Side-chain substitutions in a nanobody modelled against the signal recognition particle 19 kDa protein

The target was the signal recognition particle 19 kDa protein of a Candidatus Bathyarchaeota archaeon.

Target sequence: MRSLCKVFTVKLPGKAIVWLVYLDANLPRRLGRKVPKSLAIEAPTLSELTEACKRLKLEFQLREDARYPRIWWGRRGYIIVDKFASKSKLLKTLALEIRRLRNEKAEYGRR

Starting nanobody, numbered sequentially along the chain: QVQLVESGGGLVQPGRSLRLSCAASGYDLKRGYTAWYRQAPGKQRELVASIIGDDITDYADSVKGRFTISRDNGKNTVYLQMNSLKPEDTAVYYCNVRIRGYWGQGTQVTVSS

Here is the predicted structure of the unmutated complex.
């Protein structure tokens, strides 16, 4: 009998799946966060995640309405992106770029 | 429009070093994905090293500790420092941006006695 855990883990050759919850500072690791809280993003959005990909010149596919299995009531969505590094380095790269774009918006908004 | 020019290849003895350069024109290497790939005769092209964002790097297991990728944004150039070269490192080395995007013509590295 096949394990049901494969239903929720999609493996694509040369690709990585990045759920929005992976980066969410308001979630504990046991509920899906996959980066340290010091790197995580408060209230991350799919728009920010896709903008980070564009700024890093990465190609991606967006899935807006998918629910993360253990927190189906929480933040939705993931991207499929070329796996340019180990999963942990890939997530760190994306988180840092979201922080960068937020810092730029904060500076631009100050007059 | 986009051009990537690799240089620095050559014939060297095992244990020696080479530094490869990838100079870009028509494309700003700043922050983006840049990688070195290599292809030996009869084999598939394989990732060697990559750099992205604020110099976040990754390496193939076979080159970890011997190769170093770096970037000079002022010269719009990415480097591959190859130390302790082995015959297994013999290949054509290619620079690539945007993963499936643009490729250079390659530079030959031959490690032989």
């Amino acid at each position: 009998m096949r394990s049901l855990c494969k239903v929720f883990t999609v493996k694509l050759p040369g690709k990585a799946i990045v759920w929005l919850v992976y980066l969410d500072a308001n979630l504990p690791r046991r509920l899906g966060r996959k980066v340290p809280k010091s790197l995580a993003i408060e209230a991350p959005t799919l728009s920010e995640l896709t903008e980070a990909c564009k700024r890093l010149k990465l190609e991606f596919q967006l899935r807006e309405d998918a629910r993360y299995p253990r927190i189906w009531w929480g933040r939705r969505g993931y991207i499929i992106v070329d796996k340019f590094a180990s999963k942990s380095k890939l997530l760190k790269t994306l988180a840092l770029e979201i922080r960068r774009l937020r810092n730029e918006k904060a500076e631009y908004g100050r007059r | 429009q986009v051009q990537l020019v690799e240089s620095g290849g050559g014939l060297v003895q095992p244990g020696r070093s080479l530094r490869l350069s990838c100079a870009a024109s028509g494309y700003d290497l700043k922050r983006g994905y840049t990688a070195w790939y290599r292809q030996a005769p009869g084999k598939q092209r394989e990732l060697v090293a990559s750099i992205i964002g604020d110099d976040i790097t990754d390496y193939a297991d076979s080159v970890k500790g011997r190769f170093t990728i770096s970037r000079d944004n002022g010269k719009n150039t990415v480097y591959l420092q190859m130390n302790s070269l082995k015959p297994e490192d013999t290949a054509v080395y290619y620079c690539n941006v945007r993963i499936r995007g643009y490729w250079g013509q390659g530079t030959q590295v031959t490690v032989s006695s």

All structures and outcomes described here were predicted by computation, and none was measured in a laboratory.

The first mutant was S50G/I52L, in CDR2. In the parent, S50 hydrogen-bonded to the backbone of target F84, and I52 lay against target L56, L58, F84 and T93. With these substitutions, the binder was predicted to bind far less tightly. It could not be placed reliably on the target, perhaps because a hydrogen bond was removed just as the neighbouring hydrophobic contact was reshaped. The starting design remained the parent.

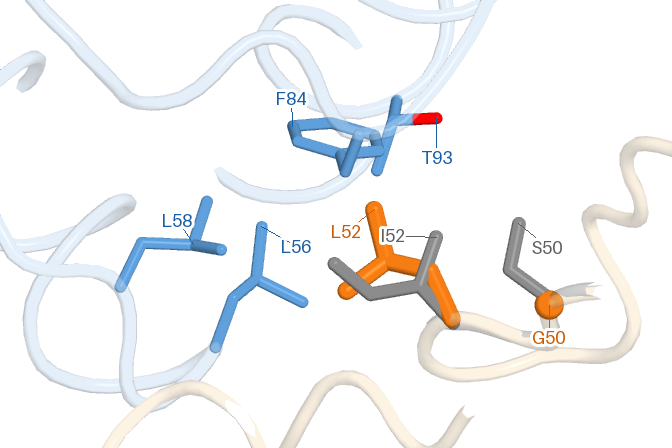
S50G/I52L laid onto the parent's pose near target L56, L58, F84 and T93, with old side chains in gray, new ones in orange and target residues in blue. The close-ups each come from a single predicted structure, whose polar contacts are dashed; the text counts only contacts that most of the models share.

Y27T/R31S altered CDR1, where Y27 rested on target K57 and R31 formed a salt bridge with target E97 while lying against the like-charged target R100. Once the pair was introduced, the modelled binder became neither appreciably tighter nor weaker, and the parent was kept. S31 hydrogen-bonded to target R100, T27 made no steady contact, and binder D28 lost its backbone hydrogen bond to target K57. Relief of charge repulsion may have offset the losses.

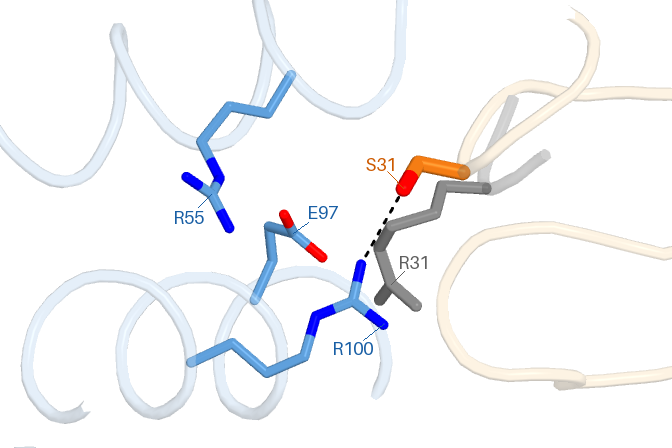
R31S beside target R55, E97 and R100.

G32L/D58Y replaced a glycine that grazed target L56 and K57, and an aspartate that touched target A85, hydrogen-bonded to the backbone of S86 and formed a salt bridge with K89. In this mutant, predicted recognition of the target was far poorer than in the parent. No reliable binding mode emerged, and the pair was dropped. Tyrosine could not have preserved the salt bridge, and leucine may have crowded a space suited to glycine.

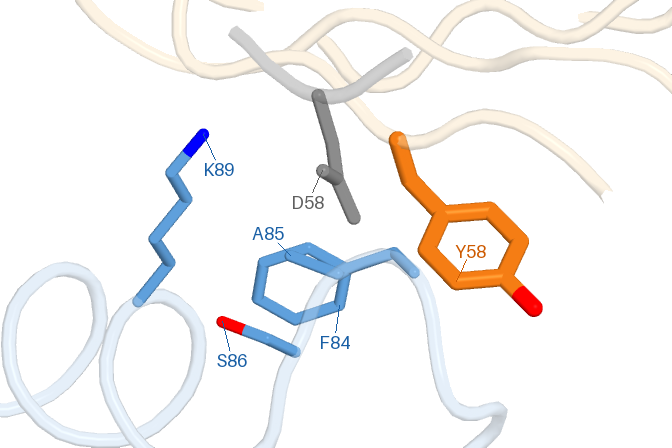
D58Y beside target F84, A85, S86 and K89.

S50Y/I99V exchanged the serine bonded to the backbone of target F84 and a CDR3 isoleucine that touched target D82. With these substitutions, the binder appeared in the model to bind more tightly, and the mutant became the parent. Y50 lay against target F84 and A85, while V99 reached both D82 and F84. Fuller nonpolar coverage of F84 probably outweighed the loss of the serine's hydrogen bond and of another between the backbone of binder T57 and target K89. Binder R31 also came close to the like-charged target R55.

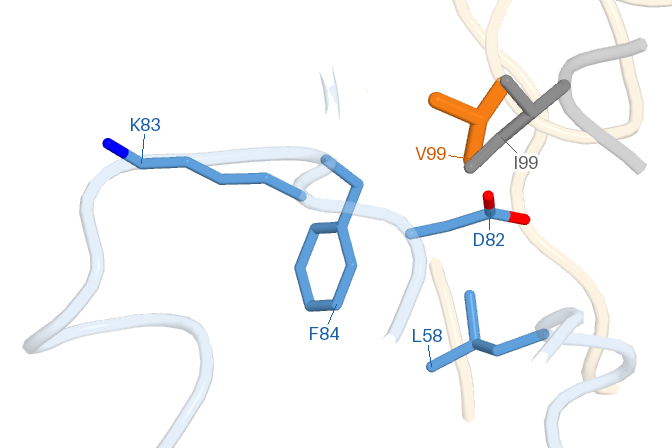
I99V beside target L58, D82, K83 and F84.

R31Y/T34S followed. Binder R31 was paired with target E97 but flanked by target R55 and R100, whereas T34 had no steady contact. Once the pair was introduced, the design became a tighter binder by prediction, and both substitutions were carried forward. Y31 lay against target R55, and S34 stayed out of contact. Elsewhere, binder Y27 and the backbone of K30 engaged target K57, and binder I56 reached target L96. An uncharged ring plausibly suited the arginine-rich surroundings, although a structural contribution from S34 could not be excluded.

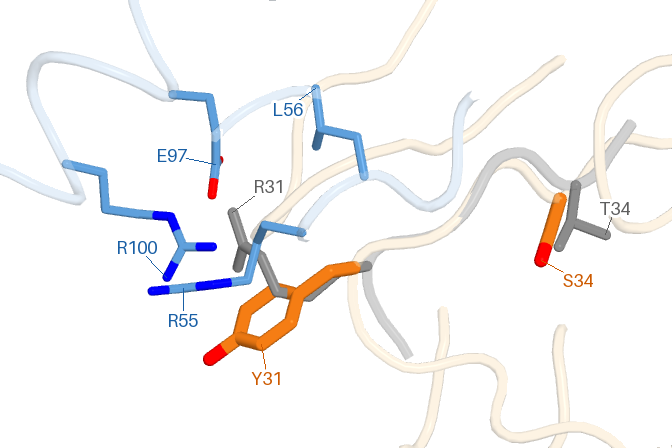
R31Y/T34S with target R55, L56, E97 and R100.

Y31G/R98Y removed the ring lying on target R55 and the CDR3 arginine that formed a salt bridge with target E59. Predicted recognition in this mutant was about equal to that of the parent, which was retained. The binder shifted, with G31 only brushing target R55 and L56, and Y98 hydrogen-bonding to target E59. Binder Y27 left target K57, and binder R100 lost its salt bridge with target D82. The contacts did not explain the even result, but evidently neither replaced side chain was indispensable.

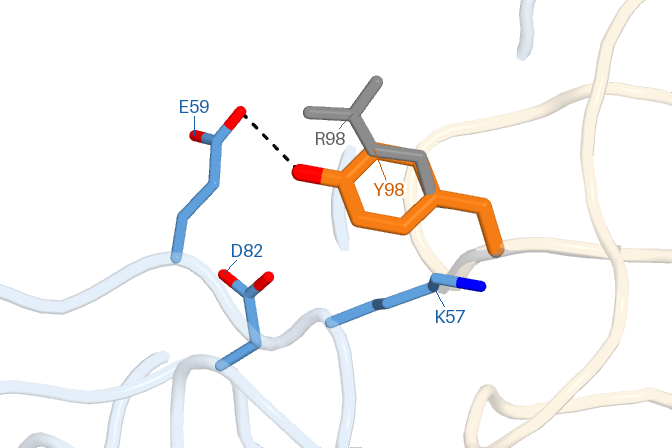
R98Y near target K57, E59 and D82, with the parent laid onto the new pose.

In D28E/Y33A, the original aspartate bonded through its backbone to target K57, and the tyrosine lay against target F84. With these substitutions, the binder was expected to bind far less tightly, and they were discarded. The model found no dependable arrangement of the complex. Since glutamate retained both the charge and the backbone, stripping an aromatic partner from F84 seemed the likelier cause.

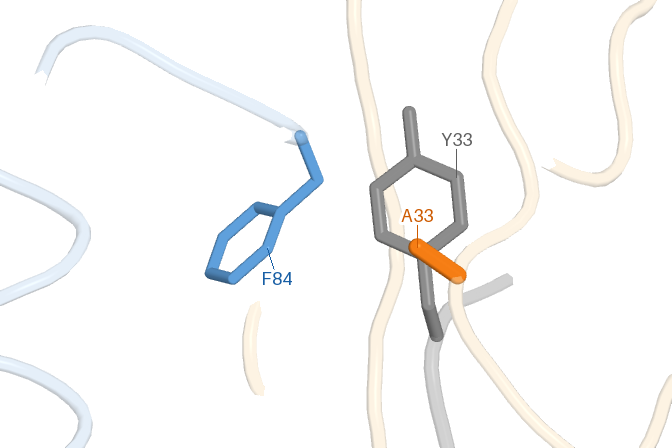
Y33A beside target F84.

Y27W/I56V enlarged the ring resting on target K57 and shortened the isoleucine that touched target T93 and L96. Once these changes were introduced, the computed binder became much weaker, and the parent stood. No trustworthy pose was obtained. Valine may have fallen short of the target helix, or tryptophan may have been too bulky, and the pairing left this unresolved.

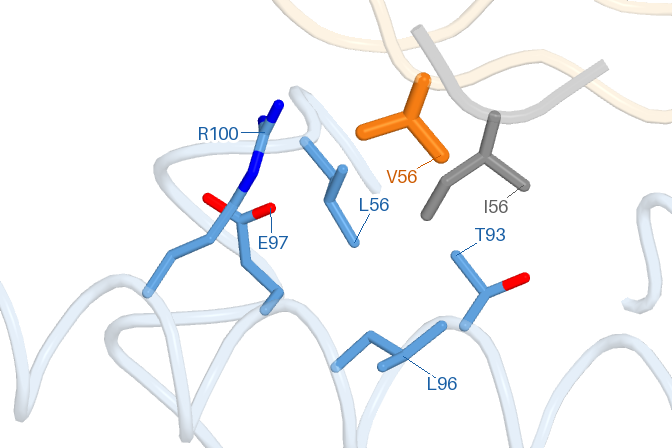
I56V beside target L56, T93, L96, E97 and R100.

Y31R/Y33L replaced the tyrosines lying against target R55 and F84, respectively. In this mutant, modelled recognition was poorer than in the parent, and neither substitution was kept. R31 recovered its salt bridge with target E97 and hydrogen-bonded to the backbone of R55, but again sat near the positive charges of target R55 and R100. L33 still touched target F84. Binder I52 traded target T93 for L58, and binder Y27 and D54 lost their contacts with target K57 and R100. Renewed repulsion and a smaller partner for F84 may both have contributed.

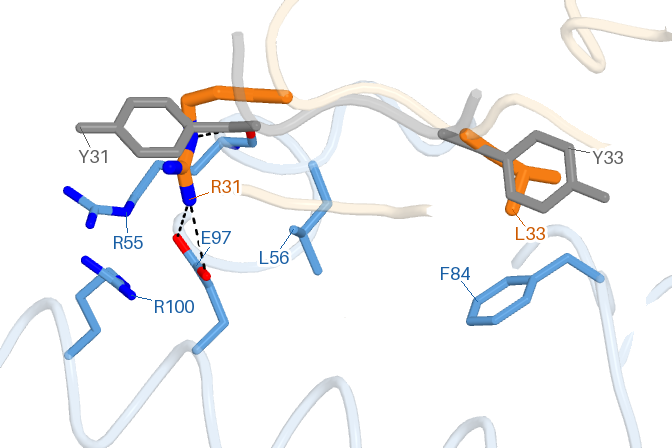
Y31R/Y33L with target R55, L56, F84, E97 and R100.

K30Y/Y31F changed the lysine whose backbone bonded to target K57 and the tyrosine resting on target R55. With this pair, the binder was predicted to bind less tightly, so the parent was unchanged. Y30 preserved the backbone bond, and F31 touched target R55, L56 and E97. However, binder Y27, I52 and I56 lost contact with target K57, T93 and L96, respectively, suggesting that a closer local fit came at the expense of the wider interface.

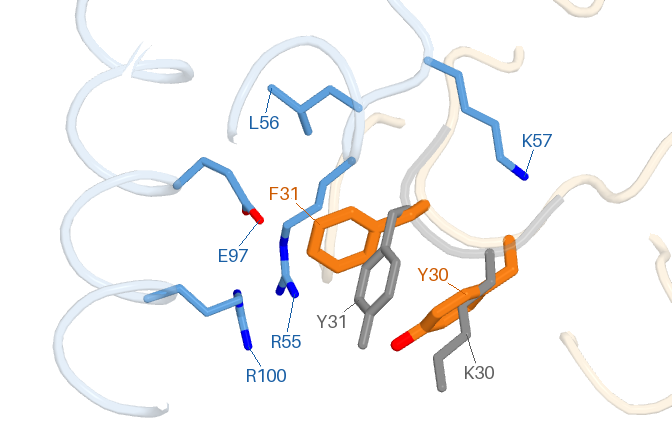
K30Y/Y31F with target R55, L56, K57, E97 and R100.

I52L/I56F concerned two CDR2 isoleucines, the former touching target L56, F84 and T93, and the latter target T93 and L96. Once these substitutions were introduced, the binder became neither clearly tighter nor weaker in the prediction, and they were not adopted. L52 lost target T93, while F56 extended along the helix from T93 and L96 to E97 and R100. Binder D55 gained a salt bridge with target R100 as D54 left it, and binder Y27 left target K57. Leucine was thus tolerable at position 52, possibly because the larger neighbour compensated.

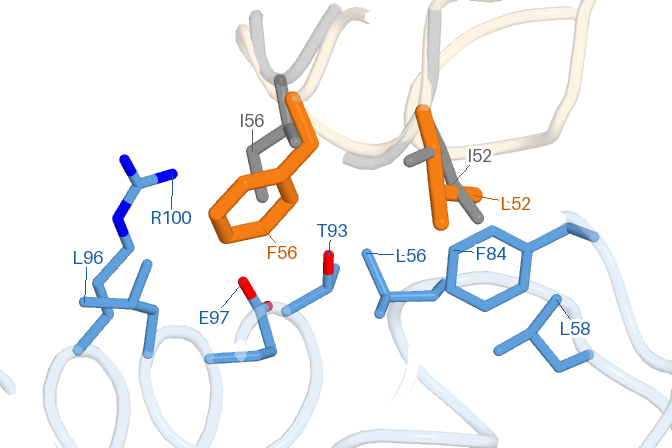
I52L/I56F near target L56, L58, F84, T93, L96, E97 and R100, with the parent laid onto the new pose.

Y27R/Y50H replaced one tyrosine lying on target K57 and another covering target F84 and A85. Predicted recognition in this mutant was far poorer than in the parent, and it was set aside. R27 scarcely reached target K57, and H50 kept F84 but lost A85. Because threonine had been tolerated at position 27 earlier, the likelier faults were a positive charge near the target lysine and a smaller, more polar ring at position 50.

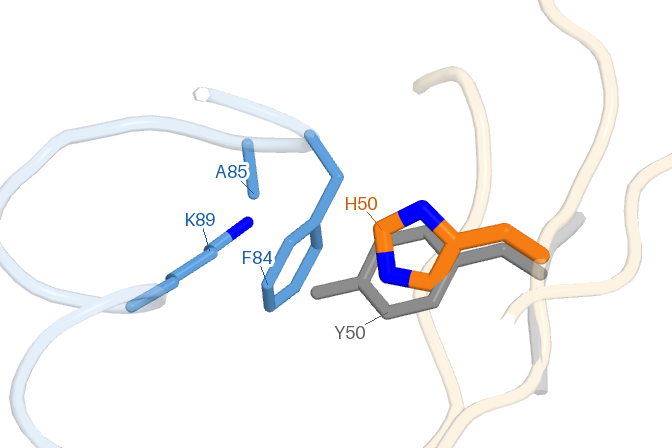
Y50H beside target F84, A85 and K89.

Y31H/I52W altered the ring on target R55 and the isoleucine set among target L56, F84 and T93. With these substitutions, the binder appeared by computation to bind far less tightly, and the parent was retained. Its position on the target became uncertain. Position 31 had accepted very different residues, so tryptophan overfilling the hydrophobic site at position 52 was the more plausible explanation.

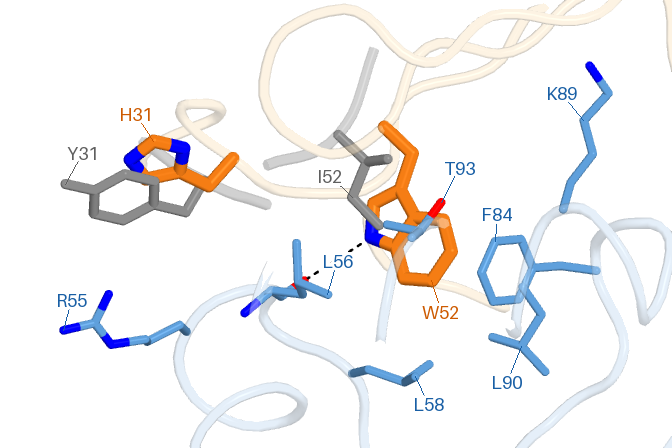
Y31H/I52W with target R55, L56, L58, F84, K89, L90 and T93.

Y31W/Y33D again changed the tyrosines contacting target R55 and F84. Once the pair was introduced, the design became a much weaker predicted binder and was not pursued. No convincing complex was modelled. A carboxylate would be a poor neighbour for the phenyl ring of target F84, although the bulk of W31 might also have interfered.

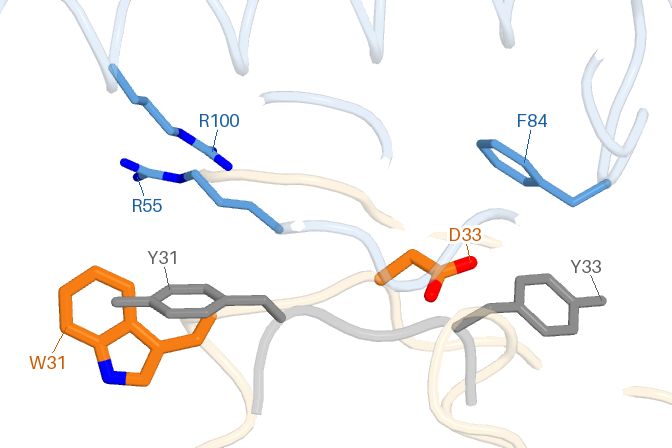
Y31W/Y33D with target R55, F84 and R100.

I52V/V99Y shortened the isoleucine touching target L56, F84 and T93, and enlarged the valine touching target D82 and F84. In this mutant, computed recognition was poorer than in the parent, which stayed in place. V52 retained only F84. Y99 added contact with target K83 and a hydrogen bond to its backbone, and binder Y31 hydrogen-bonded to target R100. Meanwhile, binder R100 moved away from target K15 and lost its salt bridge with D82. The new bonds apparently did not make up for that loss and the thinner hydrophobic contact.

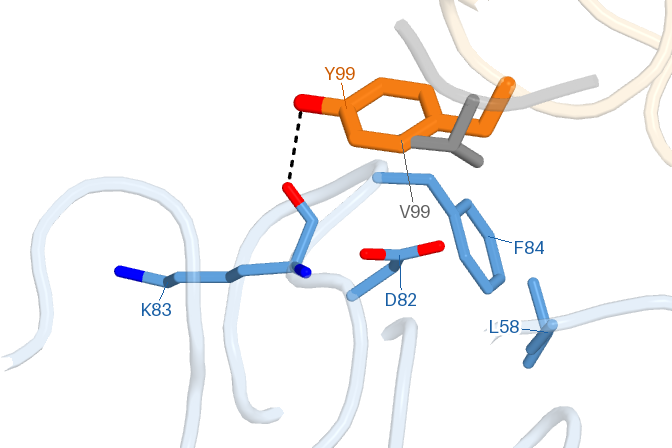
V99Y beside target L58, D82, K83 and F84.

I52V/R98T combined the same shortening at the hydrophobic site with replacement of the arginine paired with target E59. With these substitutions, the binder was predicted to bind far less tightly, and both were rejected. V52 touched target F84 and T93 but not L56, T98 made no steady contact, and binder D28 lost its backbone bond to target K57. Unlike tyrosine at position 98, threonine was probably too short to reach E59, compounding the reduced contact at position 52.

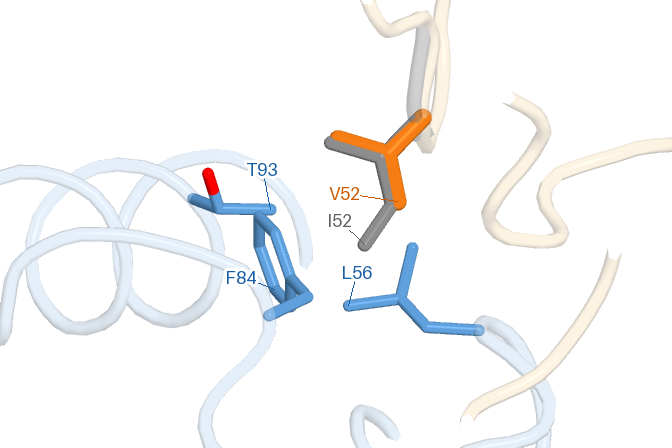
I52V near target L56, F84 and T93, with the parent laid onto the new pose.

I52E/I56G replaced both isoleucines, which together covered target L56, F84, T93 and L96. Once this pair was introduced, the modelled binder became far weaker, leaving the parent as it was. It adopted no reliable pose. Placing a charge in a largely nonpolar site while deleting the adjacent side chain presumably dismantled the hydrophobic centre of the interface.

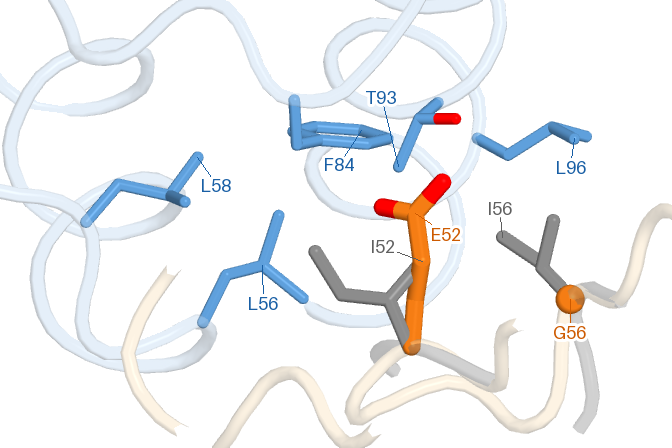
I52E/I56G laid onto the parent's pose near target L56, L58, F84, T93 and L96.

L29I/D54V changed a leucine that grazed target K57 and an aspartate that lay against target R100, though no longer in the salt bridge of the starting design. In this mutant, predicted recognition was improved over the parent, and both substitutions were kept. I29 still only brushed target K57, and V54 still touched target R100. Valine may have suited the aliphatic part of the arginine better than an unpaired carboxylate, but the similar contacts left the gain unexplained.

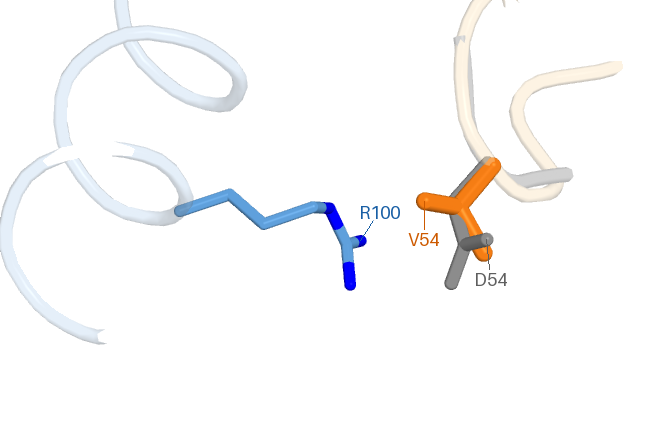
D54V beside target R100.

This mutant was the best design overall. It carried L29I/R31Y/T34S/S50Y/D54V/I99V, had a confidently modelled interface, and was predicted to bind far better than the starting nanobody.

Final sequence: QVQLVESGGGLVQPGRSLRLSCAASGYDIKYGYSAWYRQAPGKQRELVAYIIGVDITDYADSVKGRFTISRDNGKNTVYLQMNSLKPEDTAVYYCNVRVRGYWGQGTQVTVSS

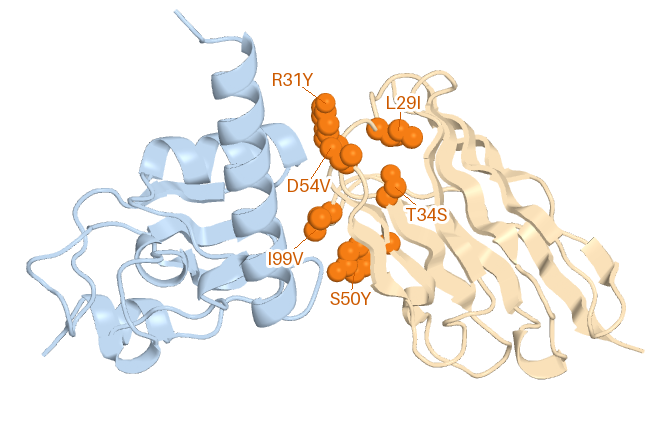
The final complex, with the target in pale blue, the binder in pale orange and side chains that differ from the start as orange spheres.

Taken together, the predictions favoured a hydrophobic centre around target F84 and the neighbouring L56, T93 and L96. Tyrosines at binder positions 33 and 50 covered F84, a medium-sized aliphatic residue suited position 52, and isoleucine or phenylalanine suited position 56. Near target R55 and R100, the favoured designs carried uncharged Y31 and V54. At the margins, they retained valine at position 99, CDR1 backbone bonds to target K57, and salt bridges from binder D58, R98 and R100 to target K89, E59 and D82, respectively. Because substitutions were always paired, these preferences remained inferences. The predictions argued against small or acidic residues at position 33, undersized, bulky or charged residues at position 52, truncation at position 56, loss of a partner for target E59 or K89, and positive charge near target R55, K57 and R100.